The target is a type II toxin-antitoxin mRNA interferase toxin of the RelE/StbE family from Cyanophyceae, and the sequence used may be just one domain of it. The site lay across strand and loop residues rich in arginine and lysine, together with part of a helix.

Target sequence: MSYEIGFKPSALKEIRKLDEFTRQGIISEIELLADNPRPDGCKKLKGESNLYRIRVLGNYRVVYEIQDRKLIVTVVKVGHRRDVYR

The starting binder was a nanobody (VHH) of 124 residues: DVQLVESGGGLVQPGGSLRLSCAYSGSISNIRNMDWYRQAPGKERELVAGIARPTTNYADSTNYADSVKGRFTISRDSAKNTVYLQMNSLKPEDTAVYYCNANVDTADGEEDYWGQGTQVTVSS

Predicted complex (target, then binder):
Amino acid sequence: MSYEIGFKPSALKEIRKLDEFTRQGIISEIELLADNPRPDGCKKLKGESNLYRIRVLGNYRVVYEIQDRKLIVTVVKVGHRRDVYR
Amino acid sequence: DVQLVESGGGLVQPGGSLRLSCAYSGSISNIRNMDWYRQAPGKERELVAGIARPTTNYADSTNYADSVKGRFTISRDSAKNTVYLQMNSLKPEDTAVYYCNANVDTADGEEDYWGQGTQVTVSS
């Protein structure tokens, strides 16, 4: 069962600012969420929304929302762990 | 809690080598990545090298600051609970206190633990 991957406009902006190597690694991990939106090591974030976070390349984070009924993953935020939770 | 102890710092001439060690202990099963940072006098602490388990892969991944690529190598010995930073072709610009960091998953998110630091001085 495959999820459709979407991006908030702000997340796309964040991705475009990354160097090519970092961007490629992040995109590769995001694409894998289509087949498994809750991979080993993902973390459900505290709060009202169904937000999750994966770690990419050690110090980068991808925050995304899962809508299981619609089979949609929406990438909400991308960045270095120093910045992404702000 | 995680405890980190750095060692291996010292005084070395330009072009020389040092190997830093970071021994980790405590609640280590939740450690997701370990990094070396450095801080020179009057400067902000900066990432030097990191080693992490990816969320979707079986092998560790490594990353380096541009200023140390090709000269520094991070590695892990899981049997000894130790992370190493091999520093070759040292330059005066590498002079700094080097800190080990462990980032762990917690129930509420993630948390960083830091060692005390070890001084590296590169001087003729």

All structures and binding effects described here were computed, and none was measured. Residues are numbered sequentially along each chain, without an antibody numbering scheme. A script chose the substitutions, all in the binder, and each variant was compared with its parent, the best design up to that point.

The first variant was D112N in CDR3, where the aspartate had formed a salt bridge with target R81. Predicted binding was reduced, and the binder could not be placed with confidence. Asparagine has nearly the same shape but is neutral, which suggests that the charge mattered.

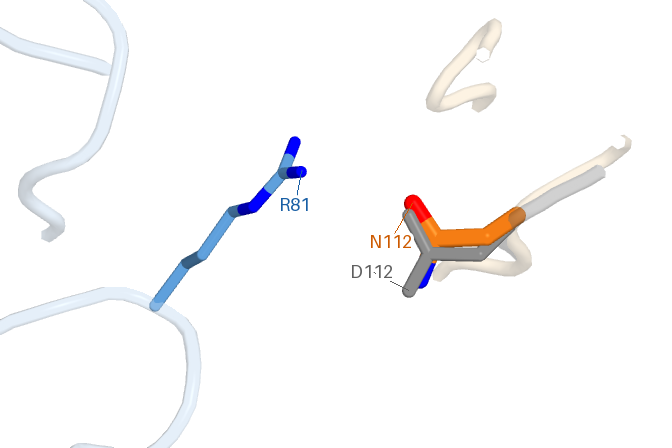
D112N beside target R81, with the old side chain in gray, the new one in orange and target residues in blue. In every panel, a dashed line is a polar contact in that particular model; the text follows the consensus of the predictions, so the two can differ.

N103D replaced a CDR3 asparagine that hydrogen-bonded to target R55 and R61. Predicted binding was much weaker, with no reliable pose. An acid might seem to suit two arginines, and the contacts do not explain the loss. Unlike the amide, however, it normally cannot donate a hydrogen bond.

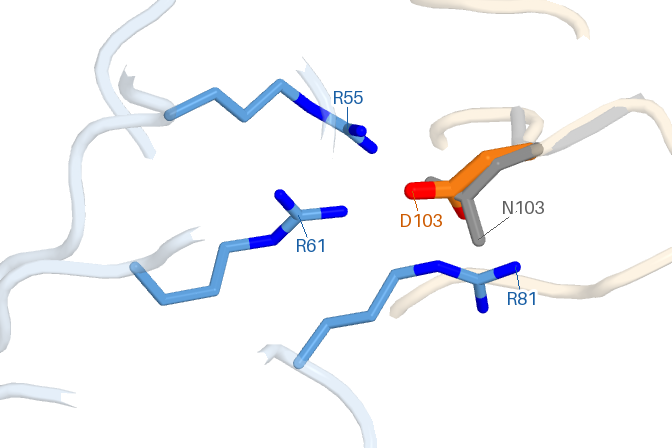
N103D laid onto the parent's pose, with target R55, R61 and R81.

T106Q changed a CDR3 residue whose backbone hydrogen-bonded to target K43. Predicted binding was essentially unchanged, so the parent was kept. Q106 preserved that bond, as expected for a contact that needs no particular side chain. Elsewhere, binder D105 gained packing against target K43, while binder D108 lost its salt bridge to target K46.

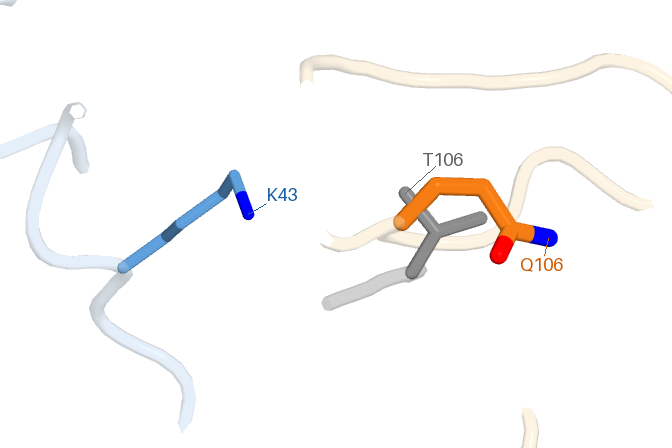
T106Q next to target K43.

N57D in CDR2 was combined with N103K and D112G in CDR3. Binder N57 had only grazed target E29, whereas N103 and D112 held target R55, R61 and R81. Predicted binding was sharply reduced, and no dependable complex emerged. Placing a lysine among arginines and removing a salt bridge are both plausible causes, but they were not separated.

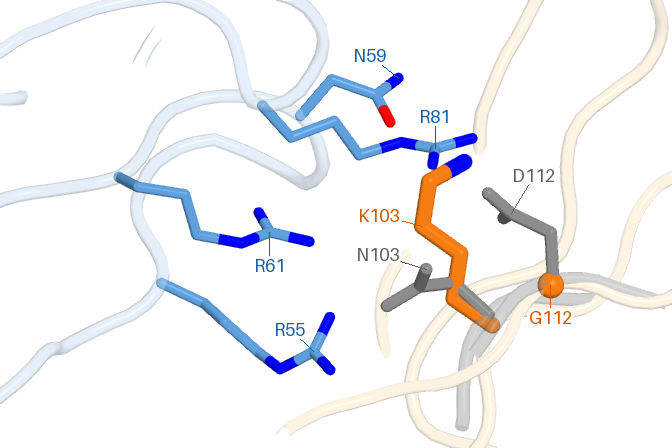
N103K and D112G overlaid on the parent's pose, with target R55, N59, R61 and R81.

R32Q, N33Y and D35E altered CDR1 together. Binder R32 had rested against target R55 despite their like charges, N33 had hydrogen-bonded to the same arginine, and D35 had lightly touched target N59 and R81. The result was far weaker predicted binding and an uncertain pose. Any relief of charge repulsion may have been outweighed by the larger side chains at binder positions 33 and 35.

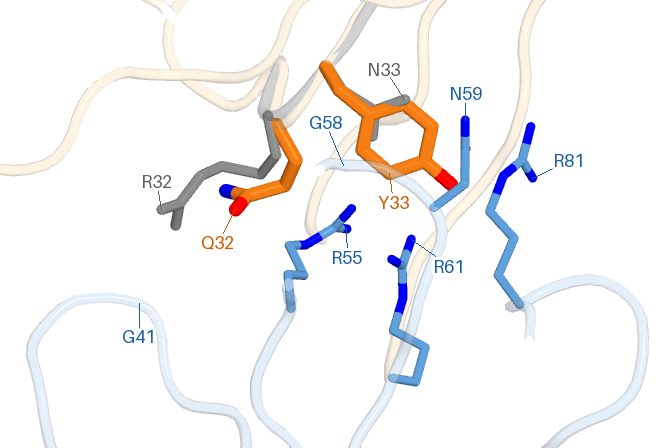
N33Y and R32Q superimposed on the parent's pose, near target R55, G58, N59 and R61.

D105S replaced the CDR3 aspartate that formed salt bridges with target R53 and R55. Predicted binding was greatly reduced, and the binder's placement became unreliable. A short, neutral hydroxyl probably could not stand in for a carboxylate shared between arginines.

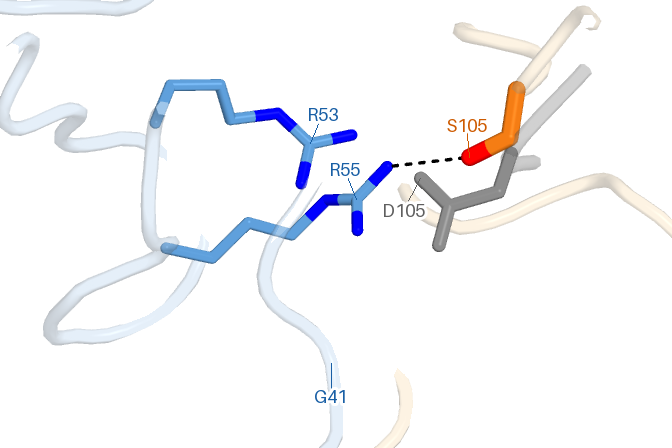
D105S with target G41, R53 and R55.

D112E lengthened the acid that paired with target R81. Predicted binding became much weaker, without a trustworthy pose. Since the charge was retained, the position seems to have depended on aspartate's reach and geometry as well.

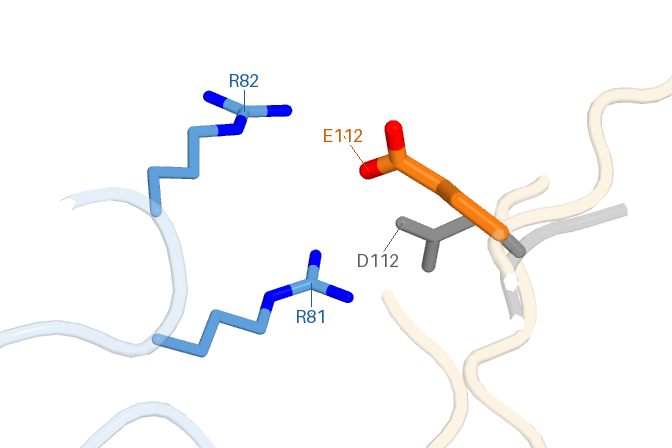
D112E beside target R81 and R82.

In CDR2, T56R replaced a threonine that hydrogen-bonded to target E29 and lay against E29, L32 and P39. Predicted binding stayed about the same, and the substitution was not carried forward. The arginine still packed against target L32 and P39 but made no salt bridge with E29. Binder N63 gained a hydrogen bond to the backbone of target L57, while binder T55 lost one to the backbone of target R55, so gains and losses may have cancelled.

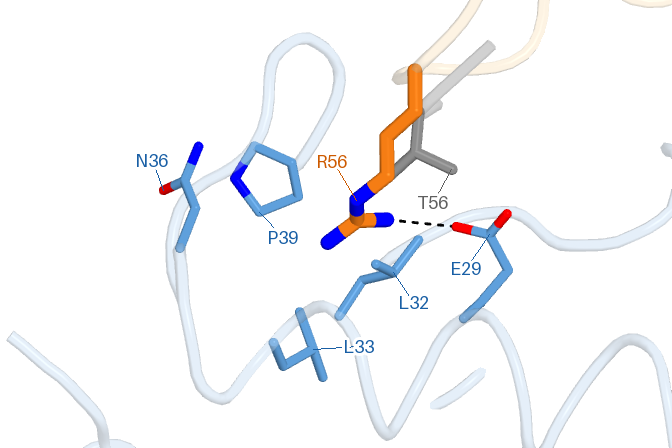
T56R among target E29, L32, L33, N36 and P39.

N30S, A52G and D105E made one change in each CDR. Binder N30 had no consistent target contact, A52 brushed target G58, and D105 bridged target R53 and R55. Predicted binding was heavily reduced, leaving the pose unresolved. The longer acid may have fitted poorly between the arginines, although either accompanying substitution could have contributed.

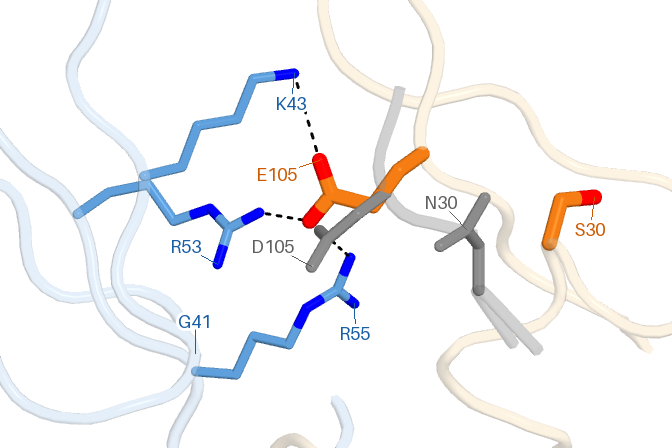
D105E and N30S, shown with target G41, K43, R53 and R55.

D35L put leucine in place of the CDR1 aspartate at the fringe of target N59 and R81. Predicted binding was far weaker, and no convincing pose was found. So light a contact hardly explains this, but a hydrophobic side chain may have been ill suited to these polar neighbours.

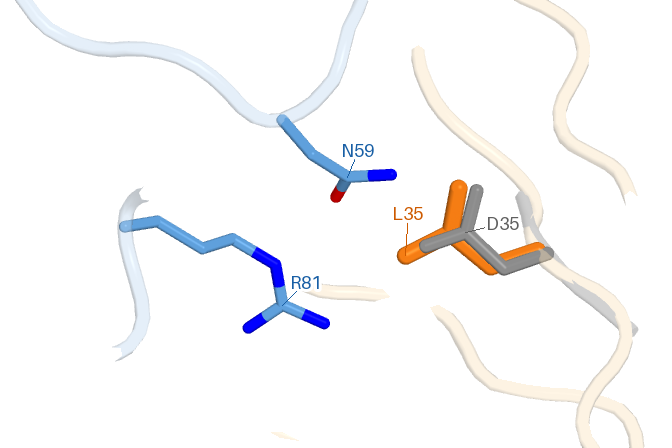
D35L laid onto the parent's pose, with target N59 and R81.

The next variant combined T56I, N101F and N103Y. Binder T56 had contacted target E29, L32 and P39, N101 in CDR3 had just reached target R81, and N103 had hydrogen-bonded to target R55 and R61. Predicted binding was markedly reduced, with no credible placement. The aromatic rings may have crowded a region suited to small amides, though no single substitution could be blamed.

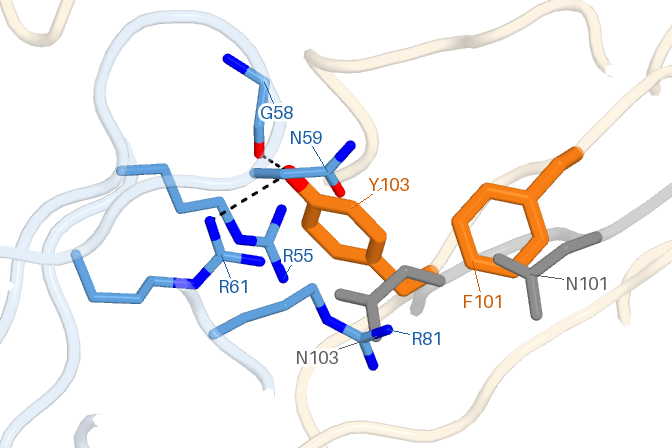
N103Y and N101F with target R55, G58, N59, R61 and R81.

G109V added a branched side chain to a CDR3 glycine that made only glancing contact with target K43 and R53. Much weaker predicted binding followed, and the pose was uncertain. The contacts offer little explanation, but valine may have distorted the loop between binder D108 and E110, both of which formed salt bridges.

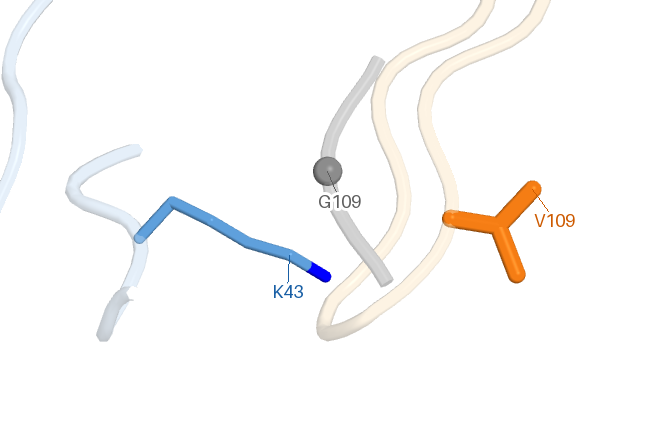
G109V overlaid on the parent's pose, next to target K43.

D112T placed threonine at the salt bridge with target R81. Predicted binding was greatly reduced, with no dependable pose. Together with the asparagine and glutamate variants, this pointed to a need for both the charge and the shape of aspartate.

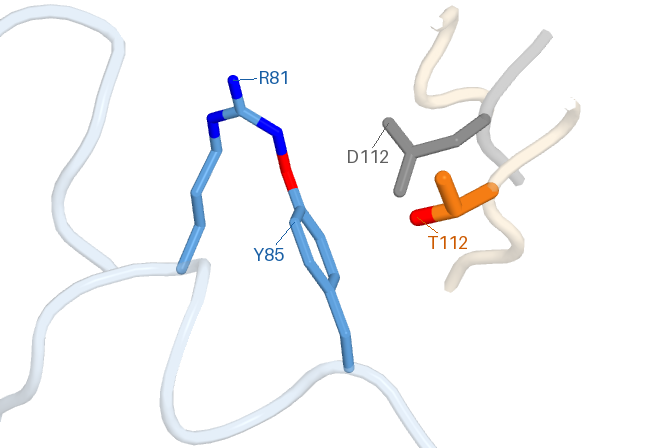
D112T with target R81 and Y85.

N33K, D35N and D105N changed residues that had, respectively, hydrogen-bonded to target R55, skirted target N59 and R81, and bridged target R53 and R55. Predicted binding was far weaker, and the complex could not be modelled confidently. Each substitution made the binder more positive against a basic surface, a likely collective cause.

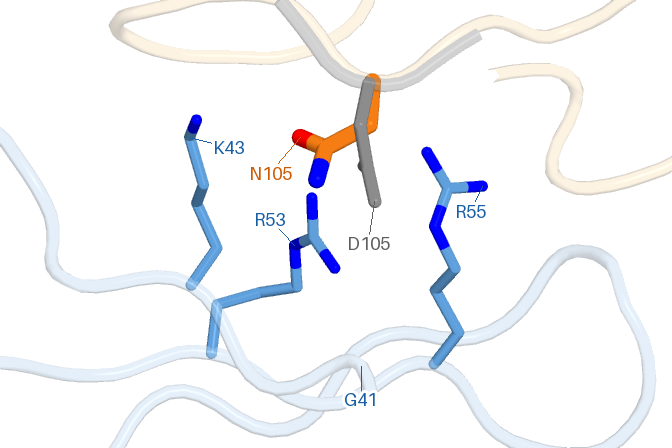
D105N superimposed on the parent's pose, with target G41, K43, R53 and R55.

T55D came with T106S and G109E. Binder T55, in CDR2, had packed against target G41 and I54 and hydrogen-bonded to the backbone of target R55. Binder T106 had bonded through its backbone to target K43, and G109 had grazed target K43 and R53. Predicted binding was reduced, and the pose remained doubtful. A charge pressed against the target's backbone, or a side chain at the loop glycine, could each have been responsible.

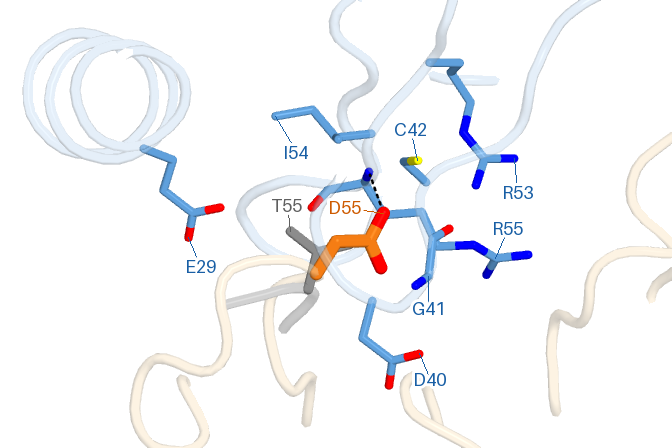
T55D with target E29, D40, G41, C42, R53, I54 and R55.

T55S removed a methyl group from the same threonine, which lay against target G41, I54 and the R55 backbone. Predicted binding was greatly improved, and this variant became the parent. Serine kept the packing and hydrogen-bonded to the backbones of both target G41 and R55, with its own backbone also taking part. Binder Y58 gained packing against target L32, as did binder D105 against target K43, while binder R32 lost its packing on target R55. The smaller side chain probably let CDR2 settle closer to the target's main chain.

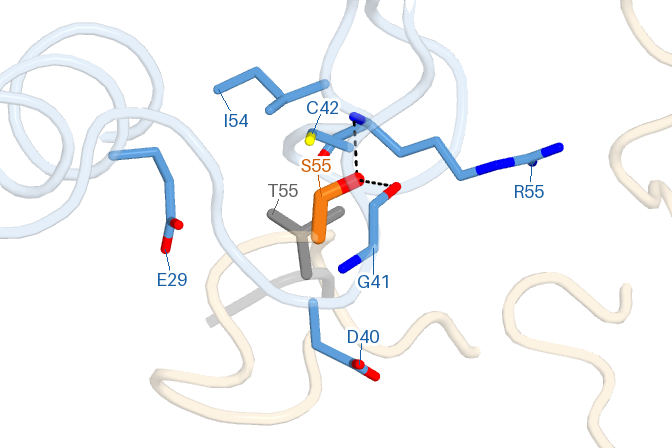
T55S with target E29, D40, G41, C42, I54 and R55.

On this parent, A52G removed the CDR2 methyl group that brushed target G58. Predicted binding was much weaker, with no reliable placement. That marginal contact does not account for the loss, which may instead reflect a change in the loop's preferred shape.

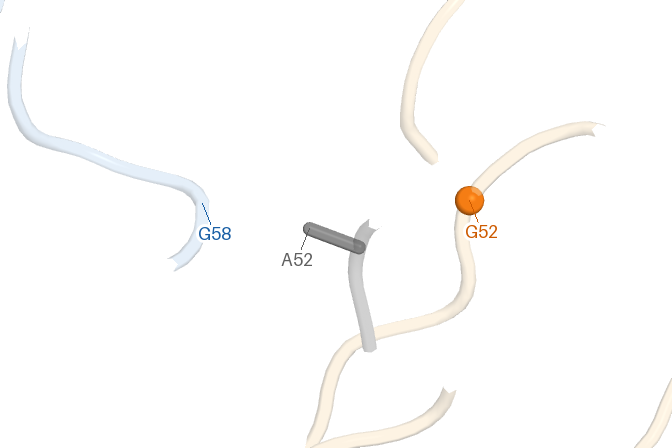
A52G beside target G58.

A52G was then combined with P54S and N57T, again on the T55S parent. Binder A52 had lain at the edge of target G58, P54 had packed against target E29, and N57 had lightly touched target D40. Predicted binding was stronger, and all three substitutions were kept. Binder S54 hydrogen-bonded to target E29, G52 remained near target G58, and T57 grazed target E29 and L32. Binder N33 and D35 gained hydrogen bonds to target N59, and binder R32 again packed against target R55, though binder Y58 lost its packing on target L32. The serine's new bond is a plausible contributor, but it was not isolated. The effect of glycine at binder position 52 apparently depended on the rest of the loop.

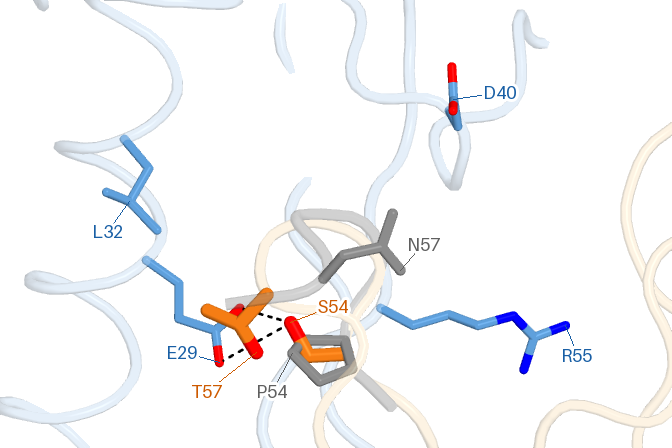
P54S and N57T with target E29, L32, D40 and R55.

The best design overall carried A52G, P54S, T55S and N57T, all in CDR2. Its predicted binding was much stronger than that of the starting nanobody, and its interface was modelled with moderate confidence.

Final sequence: DVQLVESGGGLVQPGGSLRLSCAYSGSISNIRNMDWYRQAPGKERELVAGIGRSSTTYADSTNYADSVKGRFTISRDSAKNTVYLQMNSLKPEDTAVYYCNANVDTADGEEDYWGQGTQVTVSS

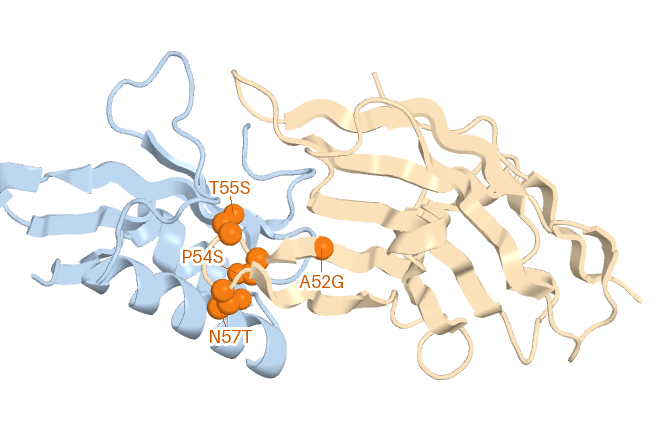
The whole final complex, with the target in pale blue, the binder in pale orange and side chains that differ from the start as orange spheres.

Against this target, the predictions favor precisely placed acids and amides facing the basic residues. In the binder, that means aspartate at 105 for target R53 and R55, aspartate at 112 and 35 for target R81, and asparagine at 103 for target R55 and R61. Binder E110 paired with target R53 and R61, and binder D108 with target K46, although neither was varied. In CDR2, the predictions favor serine at 55 against the backbone of target G41 and R55. Serine at 54, facing target E29, was supported only in combination.

Binder positions 56 and 106 each tolerated a longer side chain without a predicted gain. The predictions argue against neutralizing or lengthening the key aspartates, putting an acid at 103, placing leucine at 35 or valine at 109, and introducing glycine at 52 on its own. Matching the target's charge was not enough, and side-chain size and loop shape appeared to matter as well.